Mutational analysis of an antibody Fv designed against a DUF6894 domain-containing protein

The starting design is an antibody Fv that sets its VH CDR-H3 loop against the strands and a helix of the target, a DUF6894 domain-containing protein from the Rhizobium/Agrobacterium group. All structures and outcomes are computed, and no statement about binding has been tested by experiment.

Target sequence: MEHYFFDLHFGDERVVDEDGVDHFDEGSALYYGQRIADRIGRDTDYRSLKVHVRALDGSVLAIVAASSGRAGEQMALIGR

Starting design: VH: EVQLVESGGGLVQPGGSLRLSCAASGFTGNVRQFHWVRQAPGKGLEWVAYIDLYWNEIYYADSVKGRFTISADTSKNTAYLQMNSLRAEDTAVYYCARLYLVLKREDFKLEYKNYWGQGTLVTVSS VL: DIQMTQSPSSLSASVGDRVTITCRASQSILSRLAWYQQKPGKAPKLLIYSASNLRSGVPSRFSGSRSGTDFTLTISSLQPEDFATYYCQQYRFYPLTFGQGTKVEIK

A model of the two together, with the target as the first chain:
């Protein structure tokens, strides 16, 4: 169990995840981050959404967008 | 129970200084951002200042820029507003607020969280 | 800076009336619009966020809508406790800005 944060970035705006949530591992956190990106990204107000999956130490583990064609590029950050 | 408690208001002469504090308690996460909003007697709401320690961002309303300084101490969950060169038009009730977006995890909607103190009165008069 | 033009500045209505208050943003704020109620001597109370989402615990007679940069707060059946001043506020860009307020008087 580790604690992860899911910051939202869209255009010139940001929403910090102040609370975070526990996940069993990085894979679980990244799956959850992808769910956020896909669900919020359906709204045209948030079409440029990126989700920064962040560890407790502040490091960004991955940056994910809605699943339309972006999974390969975002997966390059997962291995950290 | 979540609370924001302002202190430091009072009577001050024009040109004087005053320091307001806002103590936050009962929040479950890190308290990293605060707003100050003021309301002159019989008037509407005016946003004054904002600090976000996570992004290292500070913004001021033009009416107070150069005279007021916002700061915060995350170890104490407390924000401060240093008010210098006070003018009669700065007379107001000063509210501390936490106004921020959060992701509602149940339905993946952005909620605008809204917490206000009860305010502290600043009176600037000769 | 984004100007929020709120109207009317005041109104009088009877219990049971439908009340409508409007705000217009000087440029796009998406749905980043909040409605507040403020009673004398009290801090503002959030009613609606994201233009149309009712805050938990707020009576269902309150509703909000958006058409482009025009926003509307509606009270479907005014109650005696709804005597207050109402403000819109945009939260897309700094500085955050409020409408001028609408004082609702119950007759």
């Amino acid at each position: 169990m580790e604690h992860y944060f899911f910051d939202l970035h869209f255009g010139d705006e940001r929403v910090v995840d102040e609370d975070g949530v526990d996940h069993f591992d990085e894979g679980s956190a990244l799956y959850y981050g992808q769910r956020i990106a896909d669900r919020i990204g359906r709204d045209t107000d948030y079409r440029s959404l990126k989700v920064h999956v962040r560890a407790l130490d502040g490091s960004v583990l991955a940056i994910v967008a809605a699943s339309s064609g972006r999974a390969g590029e975002q997966m390059a950050l997962i291995g950290r | 129970e979540v609370q924001l408690v302002e202190s430091g208001g009072g009577l001050v002469q024009p040109g004087g200084s005053l320091r307001l504090s806002c103590a936050a308690s009962g929040f479950t996460g890190n308290v990293r951002q605060f707003h100050w909003v003021r309301q002159a007697p019989g008037k509407g709401l005016e946003w004054v200042a904002y600090i976000d320690l996570y992004w290292n961002e500070i913004y001021y309303a033009d009416s107070v820029k150069g005279r007021f300084t916002i700061s915060a101490d995350t170890s104490k969950n407390t924000a401060y507003l240093q008010m210098n060169s006070l003018r009669a038009e700065d007379t107001a009730v000063y509210y501390c607020a936490r106004l921020y977006l959060v992701l509602k995890r149940e339905d993946f909607k952005l909620e605008y969280k809204n917490y206000w103190g009860q305010g502290t009165l600043v009176t600037v008069s000769s | 800076d984004i100007q929020m033009t709120q109207s009317p500045s005041s109104l009088s209505a009877s219990v049971g009336d439908r009340v409508t208050i409007t705000c217009r943003a000087s440029q796009s704020i998406l749905s980043r619009l909040a409605w507040y109620q403020q009673k004398p001597g009290k801090a503002p109370k959030l009613l609606i966020y994201s233009a149309s989402n009712l805050r938990s615990g707020v009576p269902s007679r309150f509703s909000g809508s958006r058409s482009g940069t025009d926003f509307t707060l509606t009270i479907s059946s005014l109650q005696p406790e709804d005597f207050a001043t109402y403000y819109c506020q945009q939260y897309r860009f700094y500085p955050l800005t409020f409408g001028q307020g609408t004082k609702v008087e119950i007759k």

Numbering is sequential along each chain and follows no antibody scheme. In CDR-H3, VH Leu101, Leu103, Phe108 and Leu110 cover a largely hydrophobic target surface that includes Leu8, Val15, Tyr32, Ile36, Ile40 and Tyr46, while VH Arg98 and Arg105 pair with target Glu18 and Asp17. In CDR-H2, VH Tyr54 and Trp55 lie against target Val16, and VH Glu57 pairs with target Arg14. VL arginines form salt bridges to target Glu13 and Asp45. Each variant is built on and compared with the incumbent, the best design up to that point.

1. VH p.Leu101Met gives a better predicted binder and becomes the incumbent. The original CDR-H3 leucine packs against target Val15, and methionine keeps that contact while extending to target Phe10. Its longer, flexible side chain probably covers this hydrophobic strand surface more fully. Elsewhere, VH Leu110 also reaches target Phe10, and the salt bridge to target Glu18 passes from VH Arg98 to VH Arg32.

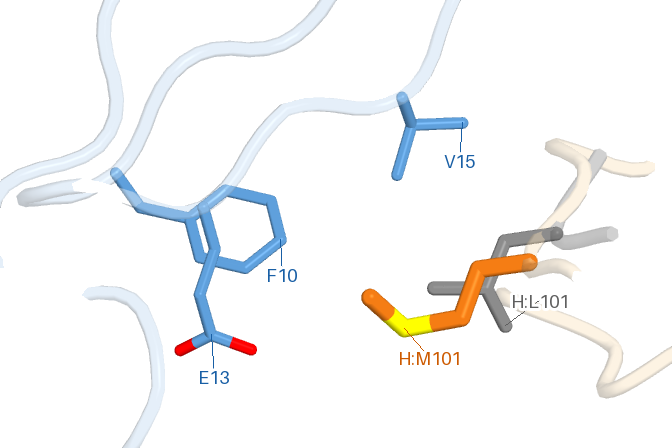
VH p.Leu101Met beside target Phe10, Glu13 and Val15, with the old side chain in gray, the new one in orange and target residues in blue. Throughout, dashed lines are the polar contacts of just the one model drawn; the text follows the consensus of the predictions, so the two can differ.

2. With VH p.Trp55Phe + p.Phe108Leu, predicted binding is essentially unchanged, and the incumbent stays. In CDR-H2, VH Phe55 rests on target Arg14 and Val16 as the tryptophan does. In CDR-H3, VH Leu108 loses target Tyr32 but retains Arg35, Ile36 and Arg39 on the same helix. Both positions appear to accept a smaller hydrophobic side chain.

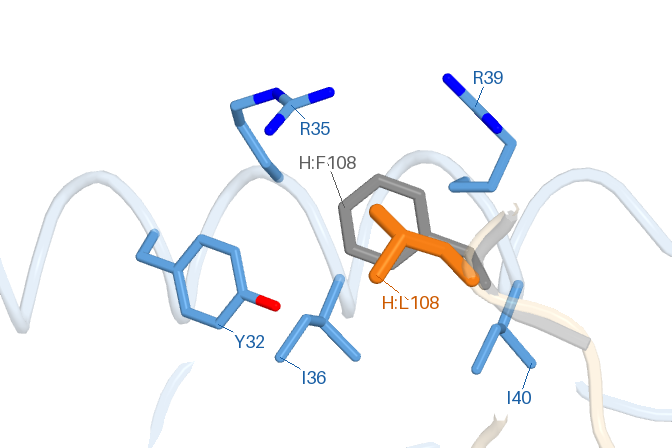
VH p.Phe108Leu with target Tyr32, Arg35, Ile36, Arg39 and Ile40.

3. VH p.Tyr54Thr + p.Leu103Ile is a poorer predicted binder and is discarded. The short threonine gives up the tyrosine's packing on target Val16 and makes no stable contact, whereas VH Ile103 adds target Leu8 and Ile40 to the leucine's contact with Ile36. VH Arg105 loses its salt bridge to target Asp17, and VH Arg98 replaces VH Arg32 at target Glu18. Losing the ring is a plausible cause, but the mutations are not tested separately.

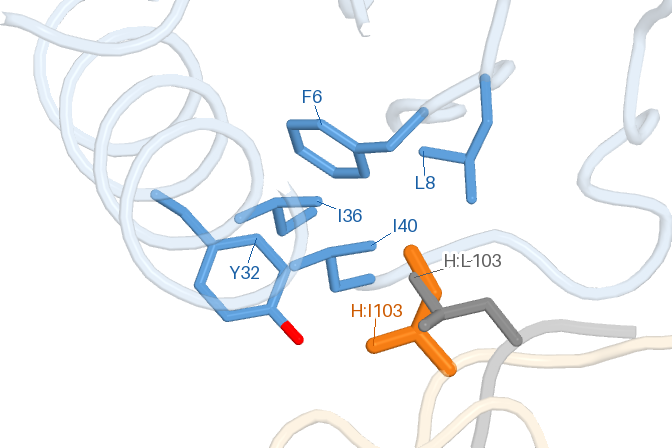
VH p.Leu103Ile with target Phe6, Leu8, Tyr32, Ile36 and Ile40.

4. Predicted binding is weaker with VH p.Leu110Phe, so the leucine is retained. Both side chains touch target Leu8 and Tyr46, but phenylalanine trades target Phe10 for Ile40. The salt bridge from VH Arg32 to target Glu18 and a hydrogen bond between VL Ser31 and target Asp45 disappear, although hydrogen bonds form elsewhere. The rigid ring may be too bulky for this site and shift the surrounding loops.

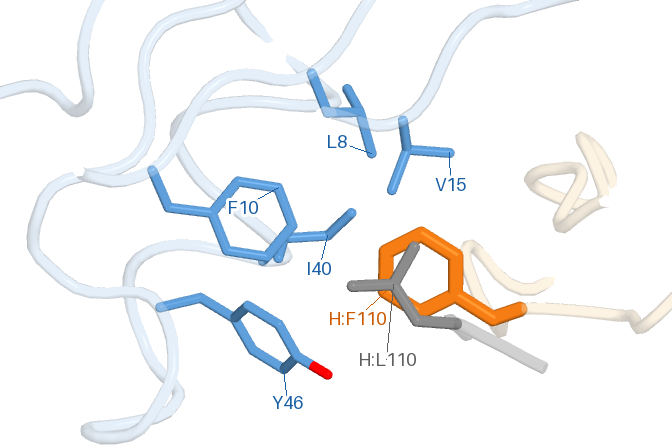
VH p.Leu110Phe with target Leu8, Phe10, Val15, Ile40 and Tyr46.

5. VH p.Arg32Lys improves predicted binding and is carried forward. The CDR-H1 arginine packs on target Val16 and pairs with Glu18, while the lysine has no persistent target contact. The benefit therefore seems indirect. With the arginine gone, VH Tyr54 packs against and hydrogen-bonds to target Glu18, and VH Arg98 recovers its salt bridge to that residue, which may be a better arrangement around the carboxylate.

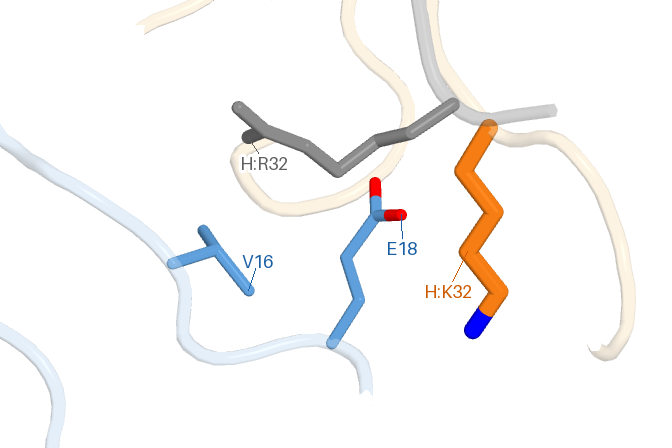
VH p.Arg32Lys with target Val16 and Glu18.

6. VH p.Tyr54Arg reduces predicted binding and is not kept. Arginine still touches target Val16 and replaces the tyrosine's packing and hydrogen bond at Glu18 with a salt bridge. In CDR-H3, VH Leu103 loses target Ile40 and VH Leu110 loses target Leu8. Complementary charge seems a poor substitute for a ring that lies against both loop residues.

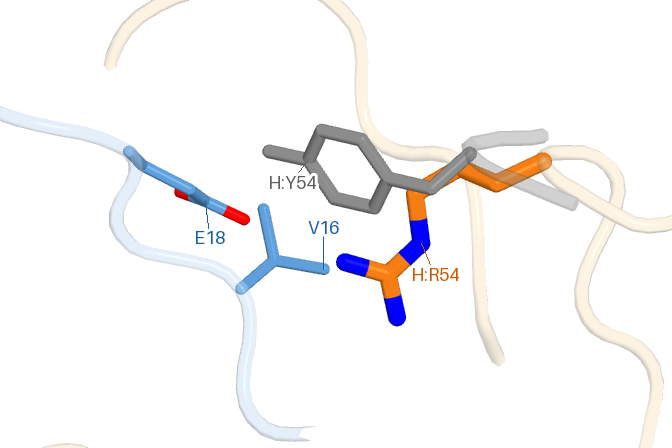
VH p.Tyr54Arg with target Val16 and Glu18.

7. For VH p.Tyr54Asp, predicted binding is much weaker, and the incumbent stands. Aspartate keeps none of the tyrosine's contacts with target Val16 and Glu18, and VL Arg92 loses its salt bridge to target Glu13. The size of the loss probably reflects both the missing ring and a negative charge placed near the target's acidic Asp17–Asp19 stretch.

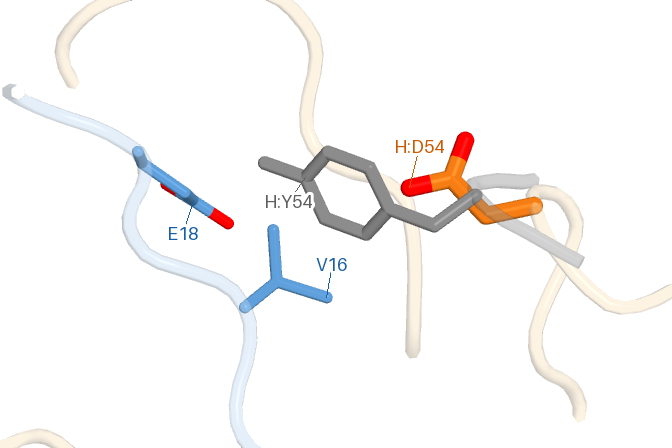
VH p.Tyr54Asp with target Val16 and Glu18.

8. VH p.Arg105His + p.Phe108Leu yields stronger predicted binding, and both mutations enter the incumbent. VH Arg105 pairs with target Asp17 and packs on Val21. The histidine instead packs among target Phe6, Asp17, Val21 and Tyr32 and hydrogen-bonds to Asp17 and Tyr32, as suits a compact polar ring in a partly aromatic site. VH Leu108 keeps target Tyr32, Ile36 and Arg39 but loses Arg35. The histidine shows the larger change in contacts, although neither mutation is tested alone.

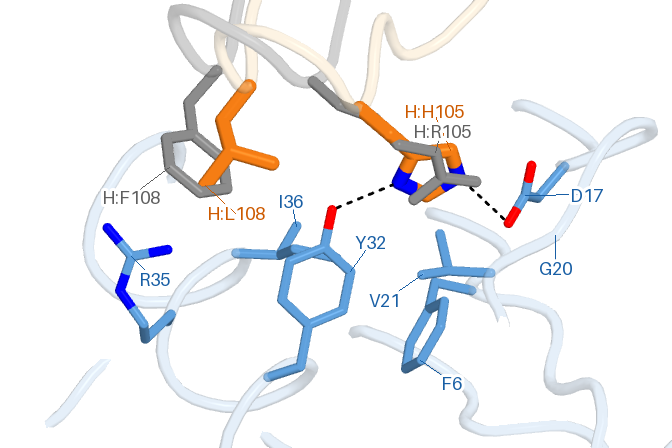
VH p.Arg105His + p.Phe108Leu with target Phe6, Asp17, Val21, Tyr32, Arg35 and Ile36.

9. Combining VH p.Tyr54Phe + VL p.Arg92Glu produces a poorer predicted binder, which is set aside. Lacking the hydroxyl, VH Phe54 stays on target Val16 but loses the hydrogen bond and packing at Glu18. In CDR-L3, VL Glu92 puts a like charge where the arginine pairs with target Glu13, and only grazes that residue. VL Arg32 also loses its salt bridge to target Glu13. Either mutation, or both, could account for the decline.

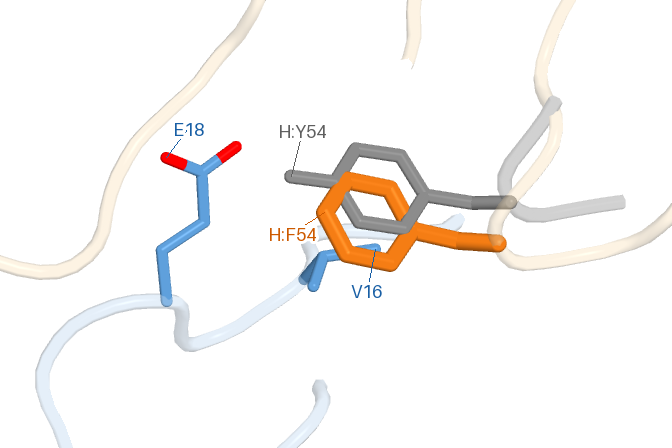
VH p.Tyr54Phe with target Val16 and Glu18.

10. Predicted binding is improved by VH p.Gly29His + p.Leu110Ile, and this variant takes over as the incumbent. The CDR-H1 glycine has no stable target contact, whereas histidine packs on target Glu18 and hydrogen-bonds to its backbone and to Asp19. VH Ile110 keeps the leucine's contacts with target Leu8, Ile40 and Tyr46 and exchanges Val15 for Phe10. A new hold on the acidic loop and a closer aliphatic fit may both contribute, but their shares cannot be separated.

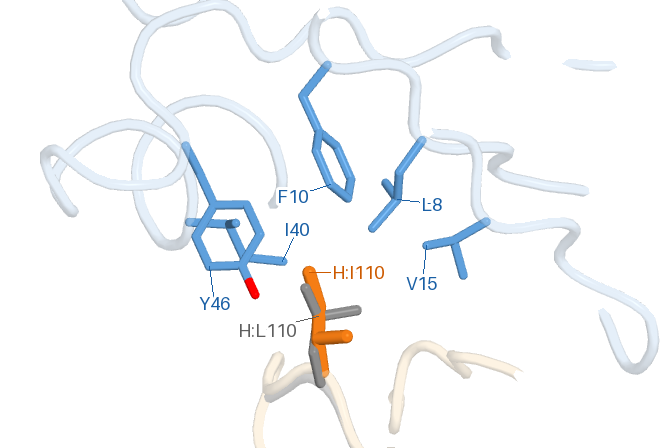
VH p.Leu110Ile with target Leu8, Phe10, Val15, Ile40 and Tyr46.

11. VL p.Leu30Phe makes no appreciable difference to predicted binding and is not adopted. Leucine and phenylalanine at this CDR-L1 position both pack on target Asp45 alone. The larger ring apparently finds no further surface to cover.

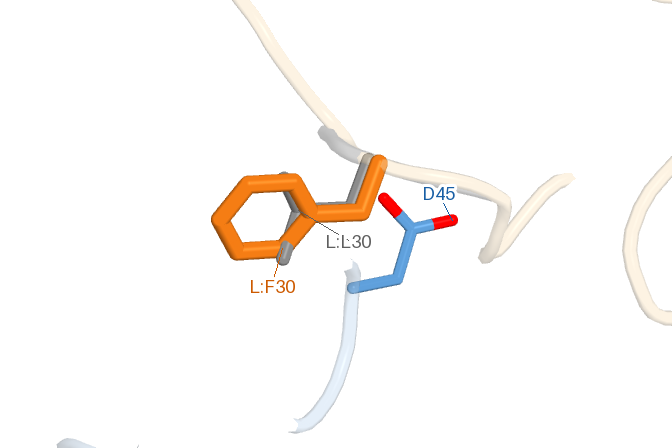
VL p.Leu30Phe with target Asp45.

12. VH p.Leu108Ile leaves predicted binding about the same, so the incumbent keeps its leucine. Isoleucine preserves the contacts with target Tyr32, Ile36 and Arg39 and adds Ile40, while VH His105 gains a backbone hydrogen bond with target Tyr32. These additions bring no clear benefit, suggesting that either isomer covers the helix adequately.

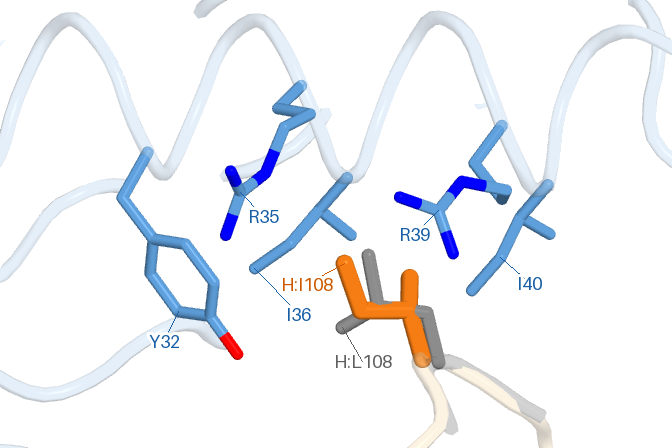
VH p.Leu108Ile with target Tyr32, Arg35, Ile36, Arg39 and Ile40.

13. VH p.Arg98Ala + p.Leu103Asn is a far poorer predicted binder and is dropped. Alanine at the base of CDR-H3 removes the salt bridge to target Glu18. VH Asn103 retains the leucine's contact with target Leu8 and hydrogen-bonds to the backbone of Phe6, but loses Ile36. Burying a polar amide in this hydrophobic site is likely to be costly, though its effect is not isolated from that of the lost charge.

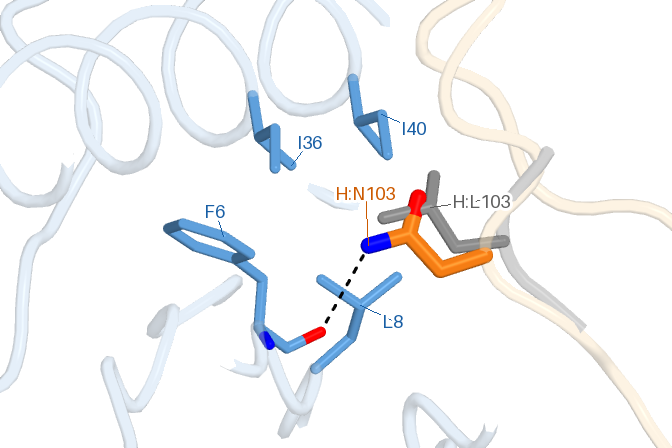
VH p.Leu103Asn with target Phe6, Leu8, Ile36 and Ile40.

14. Predicted binding is effectively unchanged by VH p.Asp107Arg, which is not carried forward. Both side chains make only marginal contact with target Arg39, and the neighbouring VH Leu108 loses target Ile36. Tolerance of a charge reversal suggests that this CDR-H3 position mostly faces solvent.

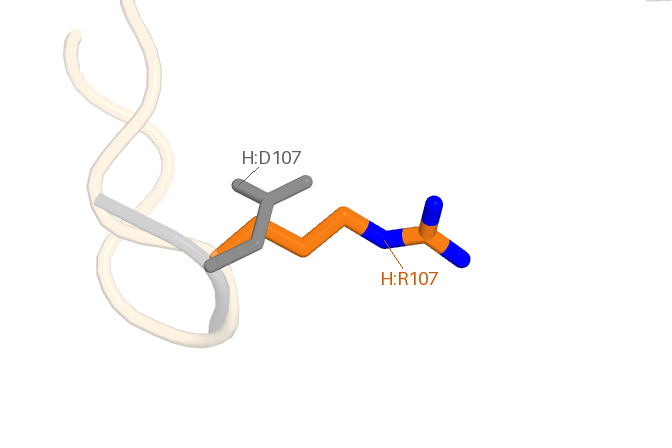
VH p.Asp107Arg, with no target residue close enough to be drawn.

15. With VH p.Leu108Ile + VL p.Arg32Phe, predicted binding remains comparable, and the incumbent is retained. VH Ile108 again adds target Ile40. In CDR-L1, VL Phe32 keeps the arginine's packing on target Phe10 and Tyr46 but loses its salt bridge to Glu13 and its hydrogen bond to the Asp45 backbone. The salt bridges of VL Arg92 and VH Arg98 also disappear, while VH Trp55 and Met101 gain packing on target His9 and Glu13, respectively. Since the isoleucine alone is neutral in variant 12, the VL mutation appears tolerated. The contacts do not fully explain why these polar losses cost so little.

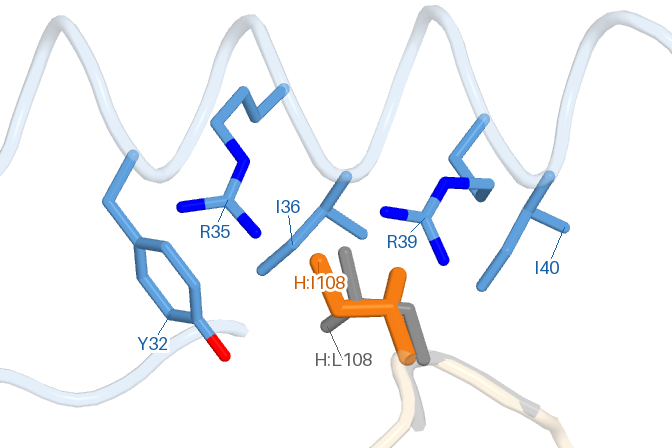
VH p.Leu108Ile with target Tyr32, Arg35, Ile36, Arg39 and Ile40.

16. VH p.Tyr100Leu + VL p.Arg92Lys has no clear effect on predicted binding and does not displace the incumbent. Neither side chain at VH position 100 contacts the target consistently, although VH Leu103 loses target Ile36. VL Lys92 reproduces the arginine's packing and salt bridge at target Glu13, so either basic residue seems to serve.

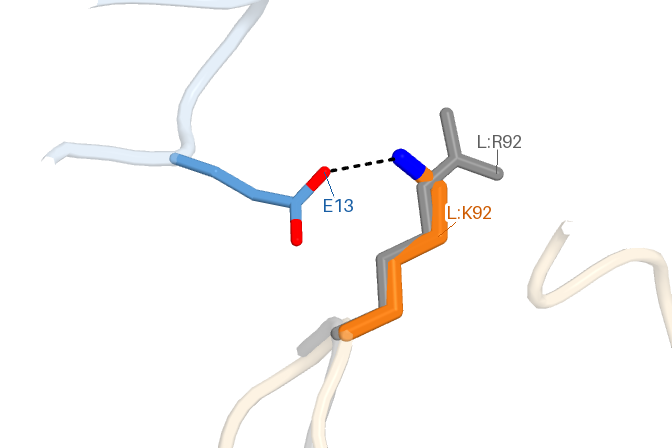
VL p.Arg92Lys with target Glu13.

The best design overall is variant 10, which carries VH p.Gly29His + p.Arg32Lys + p.Leu101Met + p.Arg105His + p.Phe108Leu + p.Leu110Ile with VL unaltered. It is a far better predicted binder than the starting design, and its interface is modelled with confidence.

Final design: VH: EVQLVESGGGLVQPGGSLRLSCAASGFTHNVKQFHWVRQAPGKGLEWVAYIDLYWNEIYYADSVKGRFTISADTSKNTAYLQMNSLRAEDTAVYYCARLYMVLKHEDLKIEYKNYWGQGTLVTVSS VL: DIQMTQSPSSLSASVGDRVTITCRASQSILSRLAWYQQKPGKAPKLLIYSASNLRSGVPSRFSGSRSGTDFTLTISSLQPEDFATYYCQQYRFYPLTFGQGTKVEIK

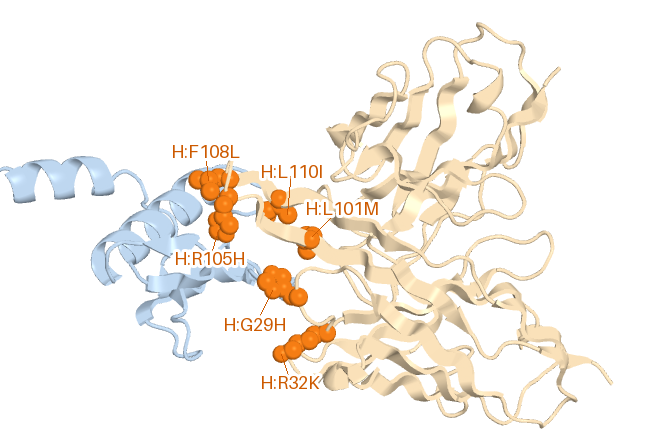
The whole final complex, with the target in pale blue, the binder in pale orange and side chains that differ from the start as orange spheres.

The predictions favor a binder that covers the target's hydrophobic surface at Leu8, Phe10, Val15, Ile36 and Ile40 with non-aromatic, nonpolar side chains: methionine at VH 101, leucine at VH 103, leucine or isoleucine at VH 108, and isoleucine at VH 110. Around the target's Val16–Asp19 loop, they favor rings that both pack and hydrogen-bond, namely VH Tyr54 and, on the evidence of paired mutations, VH His29 and His105. Lysine is preferred to arginine at VH 32, apparently leaving target Glu18 to VH Tyr54 and Arg98. Basic VL residues complement target Glu13 and Asp45, though not every salt bridge appears essential, and VH 55, 100 and 107 and VL 30 accept the substitutions tried. The predictions disfavor replacing VH Tyr54, especially with aspartate, and placing phenylalanine at VH 110. With less certainty about individual causes, they also argue against glutamate at VL 92, a polar side chain at VH 103 and removal of VH Arg98.